Mutational analysis of a nanobody against a four-helix bundle protein from Chitinophagaceae

Target sequence: MKEIIRLEDLEIYQLALEIGDYVWNIVIRWDYLAKRTIGSQFIEAVDSIAANISEGYGRYFFKDRKQFCYYSRGSLMETKTWSAKAHNRQLITKEEFDLLSQKLKILHYKLNTYIKALKDNTGS

Starting nanobody (VHH) sequence: QVQLQESGGGLVQAGGSLRLSCAASGSIFSRSFLGWYRQAPGKQREFVAISFRDFTSDAGSVKGRFTISRDNAKNTVYLQMNSLEPEDTAVYYCNVNRRSDNYWGQGTQVTVSA

The site was a helical surface of the target, where the nonpolar Leu15, Leu99 and Ile106 lay among charged and polar residues such as Glu11, Glu18, Gln102, Lys103 and Lys110. The nanobody engaged it through all three complementarity-determining regions (CDRs) and part of its framework. Residues are numbered sequentially along each chain, not by an antibody scheme.

All structures were computer-generated, and the effects on binding were predicted from them rather than measured. Each trial mutated the baseline, the best nanobody up to that point, and was compared with it.

Trial 1. Ser100Gly, in CDR3, was predicted to weaken binding. The serine had rested against target Asn25, which glycine only grazed. Elsewhere, nanobody Asn97 gained contact with target Tyr22, and nanobody Arg99 formed a salt bridge with target Asp21. These gains apparently did not make up for the lost contact or the added flexibility of glycine in this version of the loop.

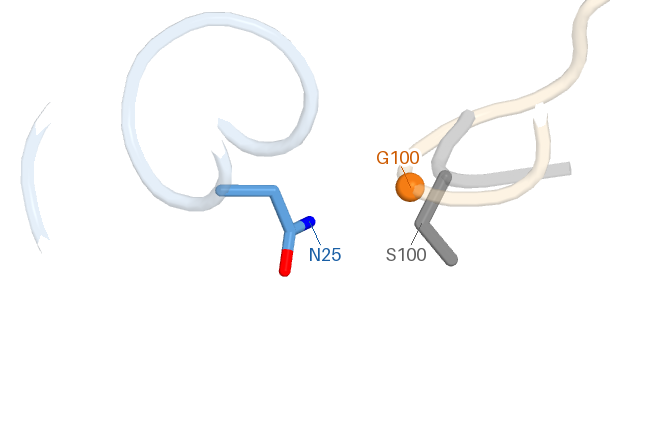
Ser100Gly beside target Asn25, with the old side chain in gray, the new one in orange and target residues in blue. In every panel, a dashed line is a polar contact in that particular model; only those that persist from model to model count as bonds in the text.

Trial 2. Phe52Ile in CDR2, together with Ser100Lys in CDR3, was predicted to weaken binding greatly. Phe52 had lain against target Leu15, Ile106 and Lys110, and Ser100 against Asn25, but the double mutant could not be placed reliably on the target. A smaller, branched residue may have covered the nonpolar patch poorly, or the long, charged lysine may have been hard to accommodate. The two effects could not be separated.

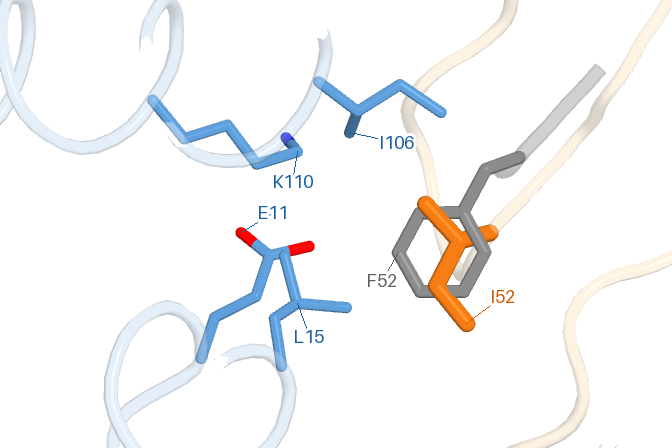
Phe52Ile with target Glu11, Leu15, Ile106 and Lys110.

Trial 3. Asn97Ser, in CDR3, left predicted binding essentially unchanged, and the baseline was retained. Like asparagine, serine touched target Leu99 and hydrogen-bonded to Lys103, suggesting that either small polar residue could fill the role. The salt bridge from nanobody Arg99 to target Asp21 appeared again, without evident benefit.

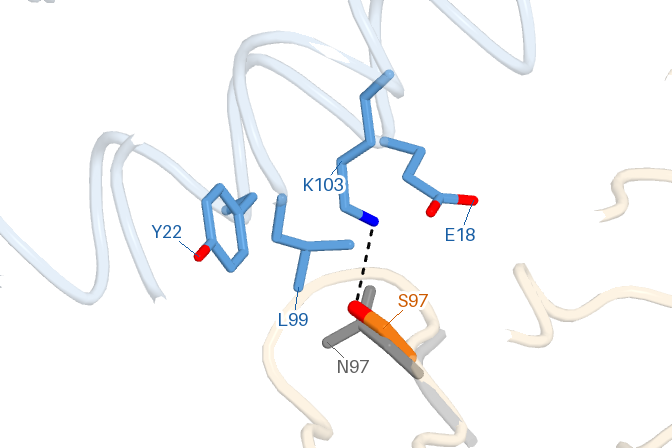
Asn97Ser among target Glu18, Tyr22, Leu99 and Lys103.

Trial 4. With Arg53Tyr, in CDR2, predicted binding weakened. Arginine had lain against target Glu11 and formed a salt bridge with it, whereas tyrosine hardly reached that residue. The loss of a long, positive side chain opposite a carboxylate was the likely cause.

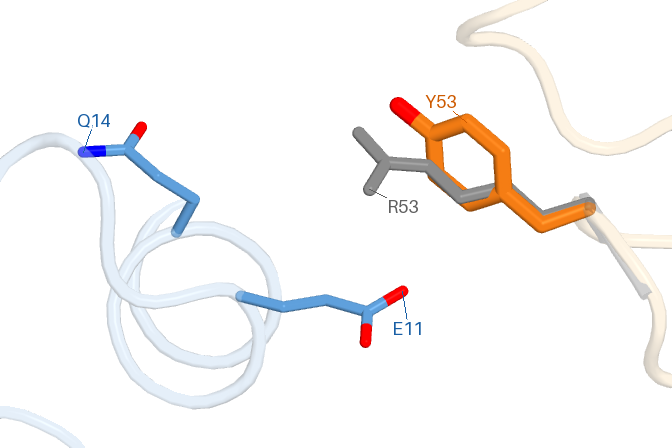
Arg53Tyr near target Glu11 and Gln14.

Trial 5. Phe33Thr, in CDR1, was predicted to weaken binding severely. The phenyl ring had contacted target Leu15, Glu18, Lys103 and Ile106, spanning two helices, and the mutant yielded no dependable model of the complex. Threonine was probably too short to fill that space.

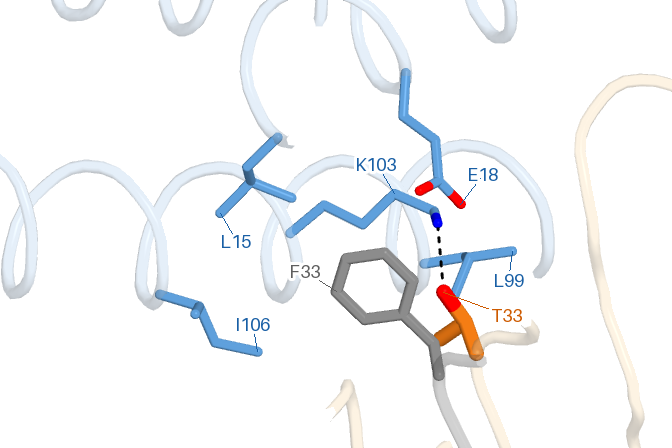
Phe33Thr among target Leu15, Glu18, Leu99, Lys103 and Ile106.

Trial 6. For Phe33His, the prediction was also much weaker binding. The mutant's placement was uncertain, so no new contacts could be assigned. Histidine is flat and aromatic, but its smaller, more polar ring may have been a poor substitute beside target Leu15 and Ile106.

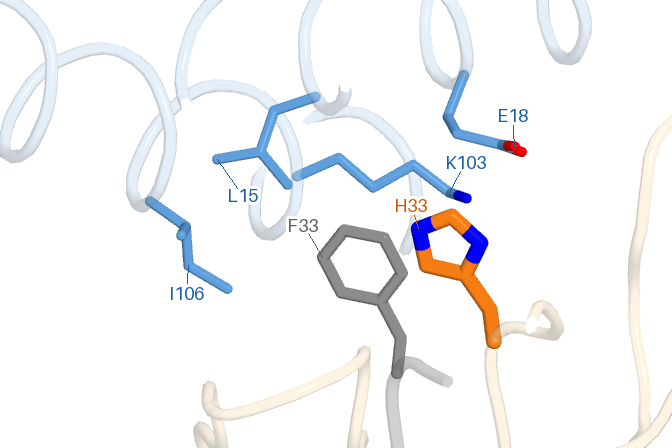
Phe33His with target Leu15, Glu18, Lys103 and Ile106.

Trial 7. Phe55Gly, in CDR2, was predicted to weaken binding sharply. Phenylalanine had leaned on target Ile106 and Tyr109, and the glycine variant had no well-defined binding orientation. Removing the side chain altogether may have both given up the Ile106 contact and loosened the loop.

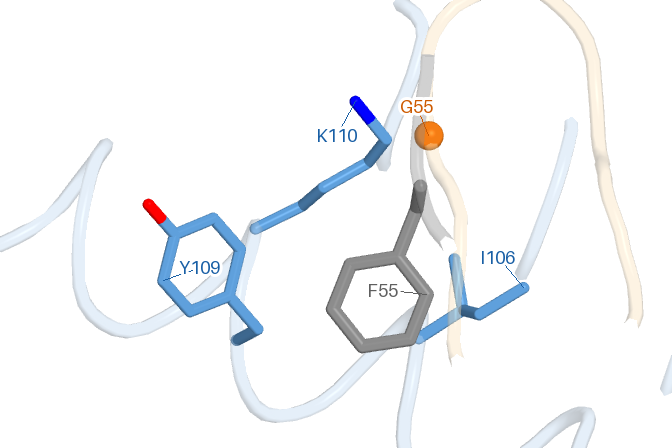
Phe55Gly near target Ile106, Tyr109 and Lys110.

Trial 8. Phe52Trp was predicted to strengthen binding and became the baseline. Tryptophan kept the contacts with target Leu15, Ile106 and Lys110 and extended to Glu11. The larger indole ring presumably covered more of the nonpolar patch and the aliphatic stems of its charged neighbors. Nanobody Arg99 also paired with target Asp21, although that salt bridge had accompanied no improvement in trials 1 and 3.

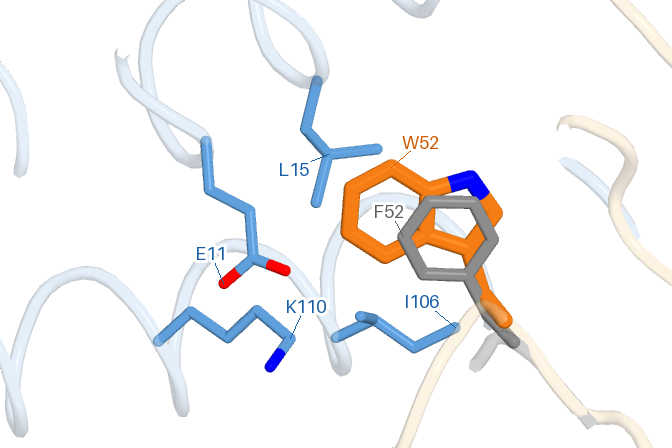
Phe52Trp with target Glu11, Leu15, Ile106 and Lys110.

Trial 9. Phe55Tyr made no appreciable difference to predicted binding and was not carried forward. Tyrosine met target Ile106 and Tyr109 as phenylalanine had, and its hydroxyl group added no evident interaction.

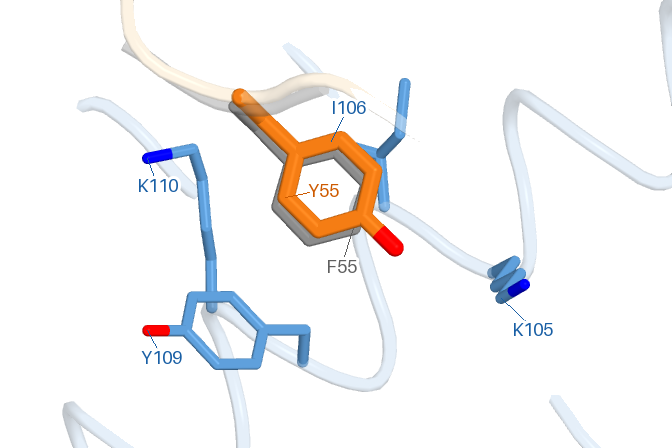
Phe55Tyr near target Lys105, Ile106, Tyr109 and Lys110.

Trial 10. Phe55His left predicted binding about level with the baseline, which stayed in place. Histidine still touched target Ile106 but no longer Tyr109, and nanobody Ser57 lost its hydrogen bond to target Lys105. Neither lost interaction therefore seemed essential.

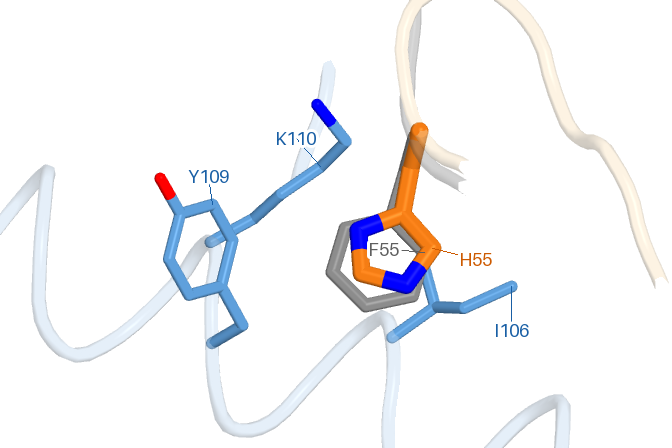
Phe55His beside target Ile106, Tyr109 and Lys110.

Trial 11. Phe33Gln, tested with Trp52 now present, was predicted to weaken binding greatly. No reliable complex was obtained to compare with the original ring contacts. Glutamine is longer than threonine, but its flexible chain and polar amide probably could not replace a broad nonpolar face between the target helices.

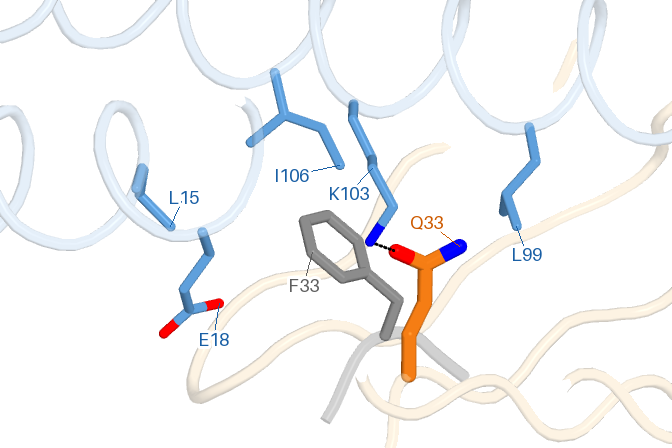
Phe33Gln among target Leu15, Glu18, Leu99, Lys103 and Ile106.

Trial 12. Phe33Leu led to a large predicted weakening of binding. Once more, the nanobody could not be positioned with confidence. Leucine is nonpolar, so hydrophobicity alone appeared insufficient. Taken together, the substitutions at position 33 suggested a need for the size, flatness and nonpolar character that phenylalanine combines.

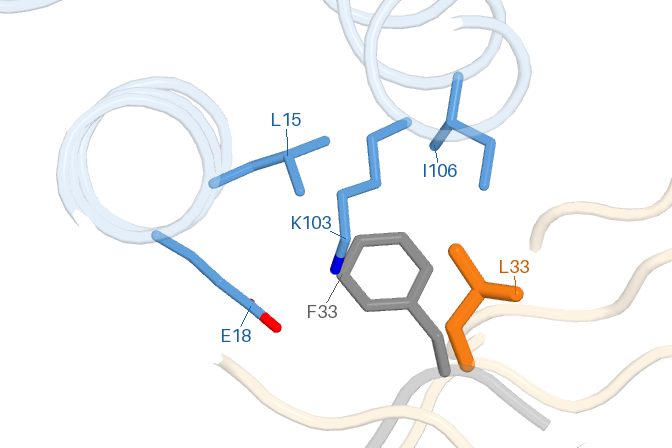
Phe33Leu with target Leu15, Glu18, Lys103 and Ile106.

Trial 13. Ile50Val in CDR2 and Arg99Ser in CDR3 were together predicted to strengthen binding, and both entered the baseline. Valine contacted target Gln102 as isoleucine had. Serine kept the backbone hydrogen bond to target Glu18 but gave up arginine's side-chain contacts with Glu18 and Asp21, including the Asp21 salt bridge. The contacts did not explain the gain, and this trial alone could not assign it to either mutation.

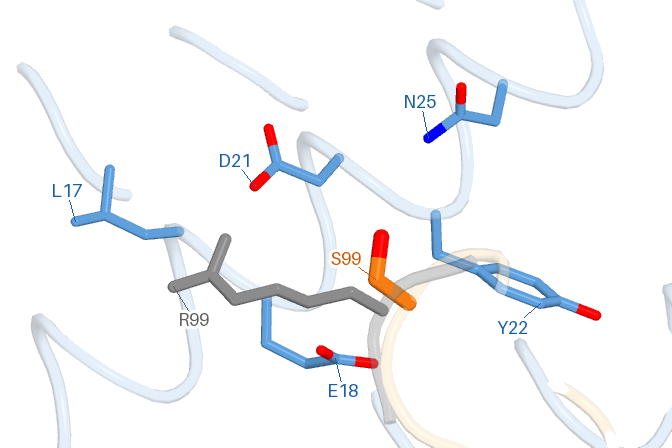
Arg99Ser near target Leu17, Glu18, Asp21, Tyr22 and Asn25.

Trial 14. The reversion Val50Ile had little effect on predicted binding, so valine stayed. Both residues rested against target Gln102. Because position 50 seemed indifferent to the extra carbon, Arg99Ser was the more likely source of the preceding gain. An exposed salt bridge may repay little of the cost of desolvating and immobilizing an arginine.

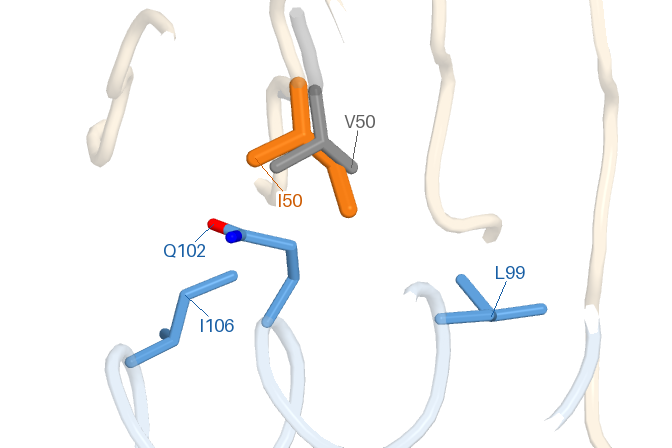
Val50Ile with target Leu99, Gln102 and Ile106.

Trial 15. Arg53His combined with Ser100Glu was predicted to weaken binding. In this baseline, Arg53 formed a salt bridge with target Glu11 and a hydrogen bond to Gln14. Histidine touched and hydrogen-bonded to Glu11 but made neither original interaction, while glutamate at position 100 kept the contact with target Asn25. Loss of the salt bridge would agree with trial 4, but a new negative charge near the target's acidic residues could also have contributed.

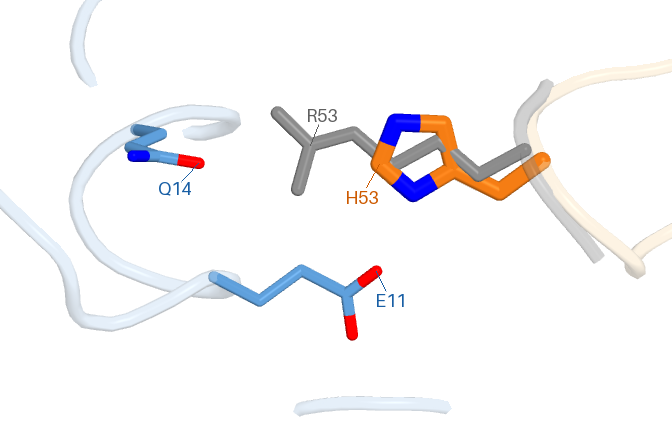
Arg53His near target Glu11 and Gln14.

Trial 16. Phe55Ser was predicted to strengthen binding and was adopted into the baseline. Serine gave up target Tyr109, stayed against Ile106 and gained a hydrogen bond to Lys110, which plausibly accounted for the improvement. An aromatic ring was thus apparently dispensable here. Phenylalanine, tyrosine, histidine and serine all offered a side chain to Ile106, which glycine could not.

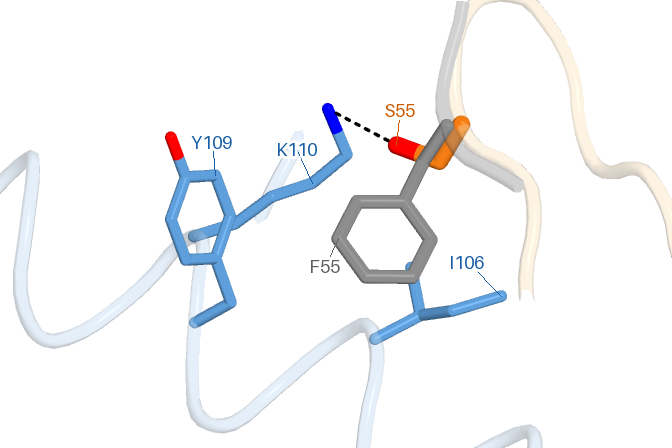
Phe55Ser beside target Ile106, Tyr109 and Lys110.

Trial 17. With Ser99Ala, predicted binding remained about the same, and serine was kept. The hydrogen bond to target Glu18 came from the backbone and survived the mutation. This suggested that a small residue sufficed at position 99, with or without a hydroxyl group.

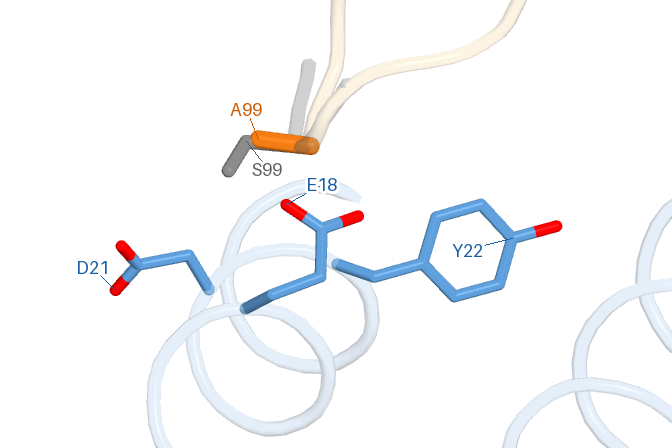
Ser99Ala near target Glu18, Asp21 and Tyr22.

Trial 18. Ser100Gly, applied to the current baseline, was predicted to strengthen binding and was carried forward. As in trial 1, the contact with target Asn25 all but disappeared, so that change could not explain the opposite outcomes. The nanobody now differed at positions 50, 52, 55 and 99. Glycine may have let CDR3 settle more favorably once its neighbor was serine instead of arginine, although that dependence was not tested directly.

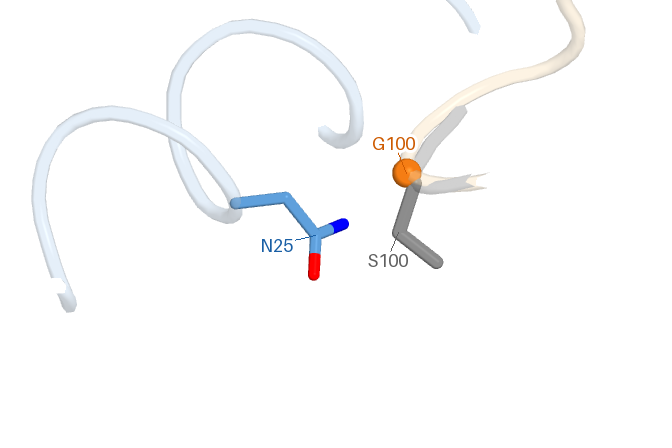
Ser100Gly beside target Asn25.

The best design carried Ile50Val, Phe52Trp, Phe55Ser, Arg99Ser and Ser100Gly. It was predicted to bind much more strongly than the starting nanobody, and its interface was modelled with confidence.

Final nanobody sequence: QVQLQESGGGLVQAGGSLRLSCAASGSIFSRSFLGWYRQAPGKQREFVAVSWRDSTSDAGSVKGRFTISRDNAKNTVYLQMNSLEPEDTAVYYCNVNRSGDNYWGQGTQVTVSA

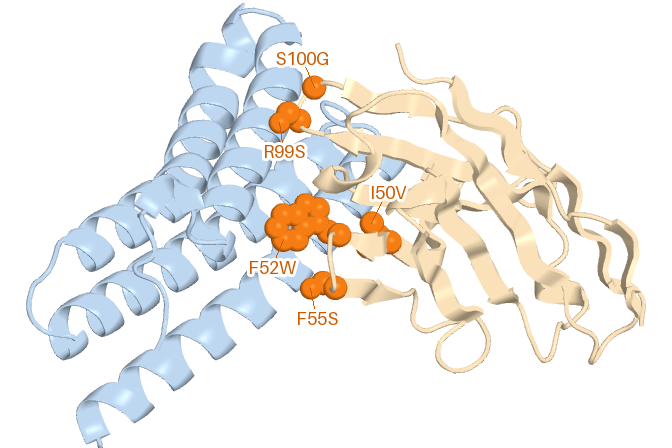
The whole final complex, with the target in pale blue, the nanobody in pale orange and the side chains that differ from the start as orange spheres.

For this target, the predictions favored large aromatic residues over the nonpolar patch around Leu15 and Ile106: phenylalanine at nanobody position 33 and tryptophan at 52. Around them, they favored arginine at 53 opposite target Glu11, and serine at 55 within hydrogen-bonding reach of target Lys110. Valine or isoleucine served at 50, and asparagine or serine at 97, facing target Lys103. In CDR3, a small residue was preferred at 99, with glycine at 100 favored only in the later background that included Ser99.

Other contacts persisted but were never mutated, so their importance remained unknown. These included salt bridges from nanobody Arg45 to target Glu95 and from Asp54 to target Lys110, and the contacts of nanobody Phe47 and Ser57 with target Gln102. The predictions argued against smaller or more polar residues at 33, glycine at 55 and giving up the positive charge at 53. They also cautioned against keeping arginine at 99 merely for its salt bridge.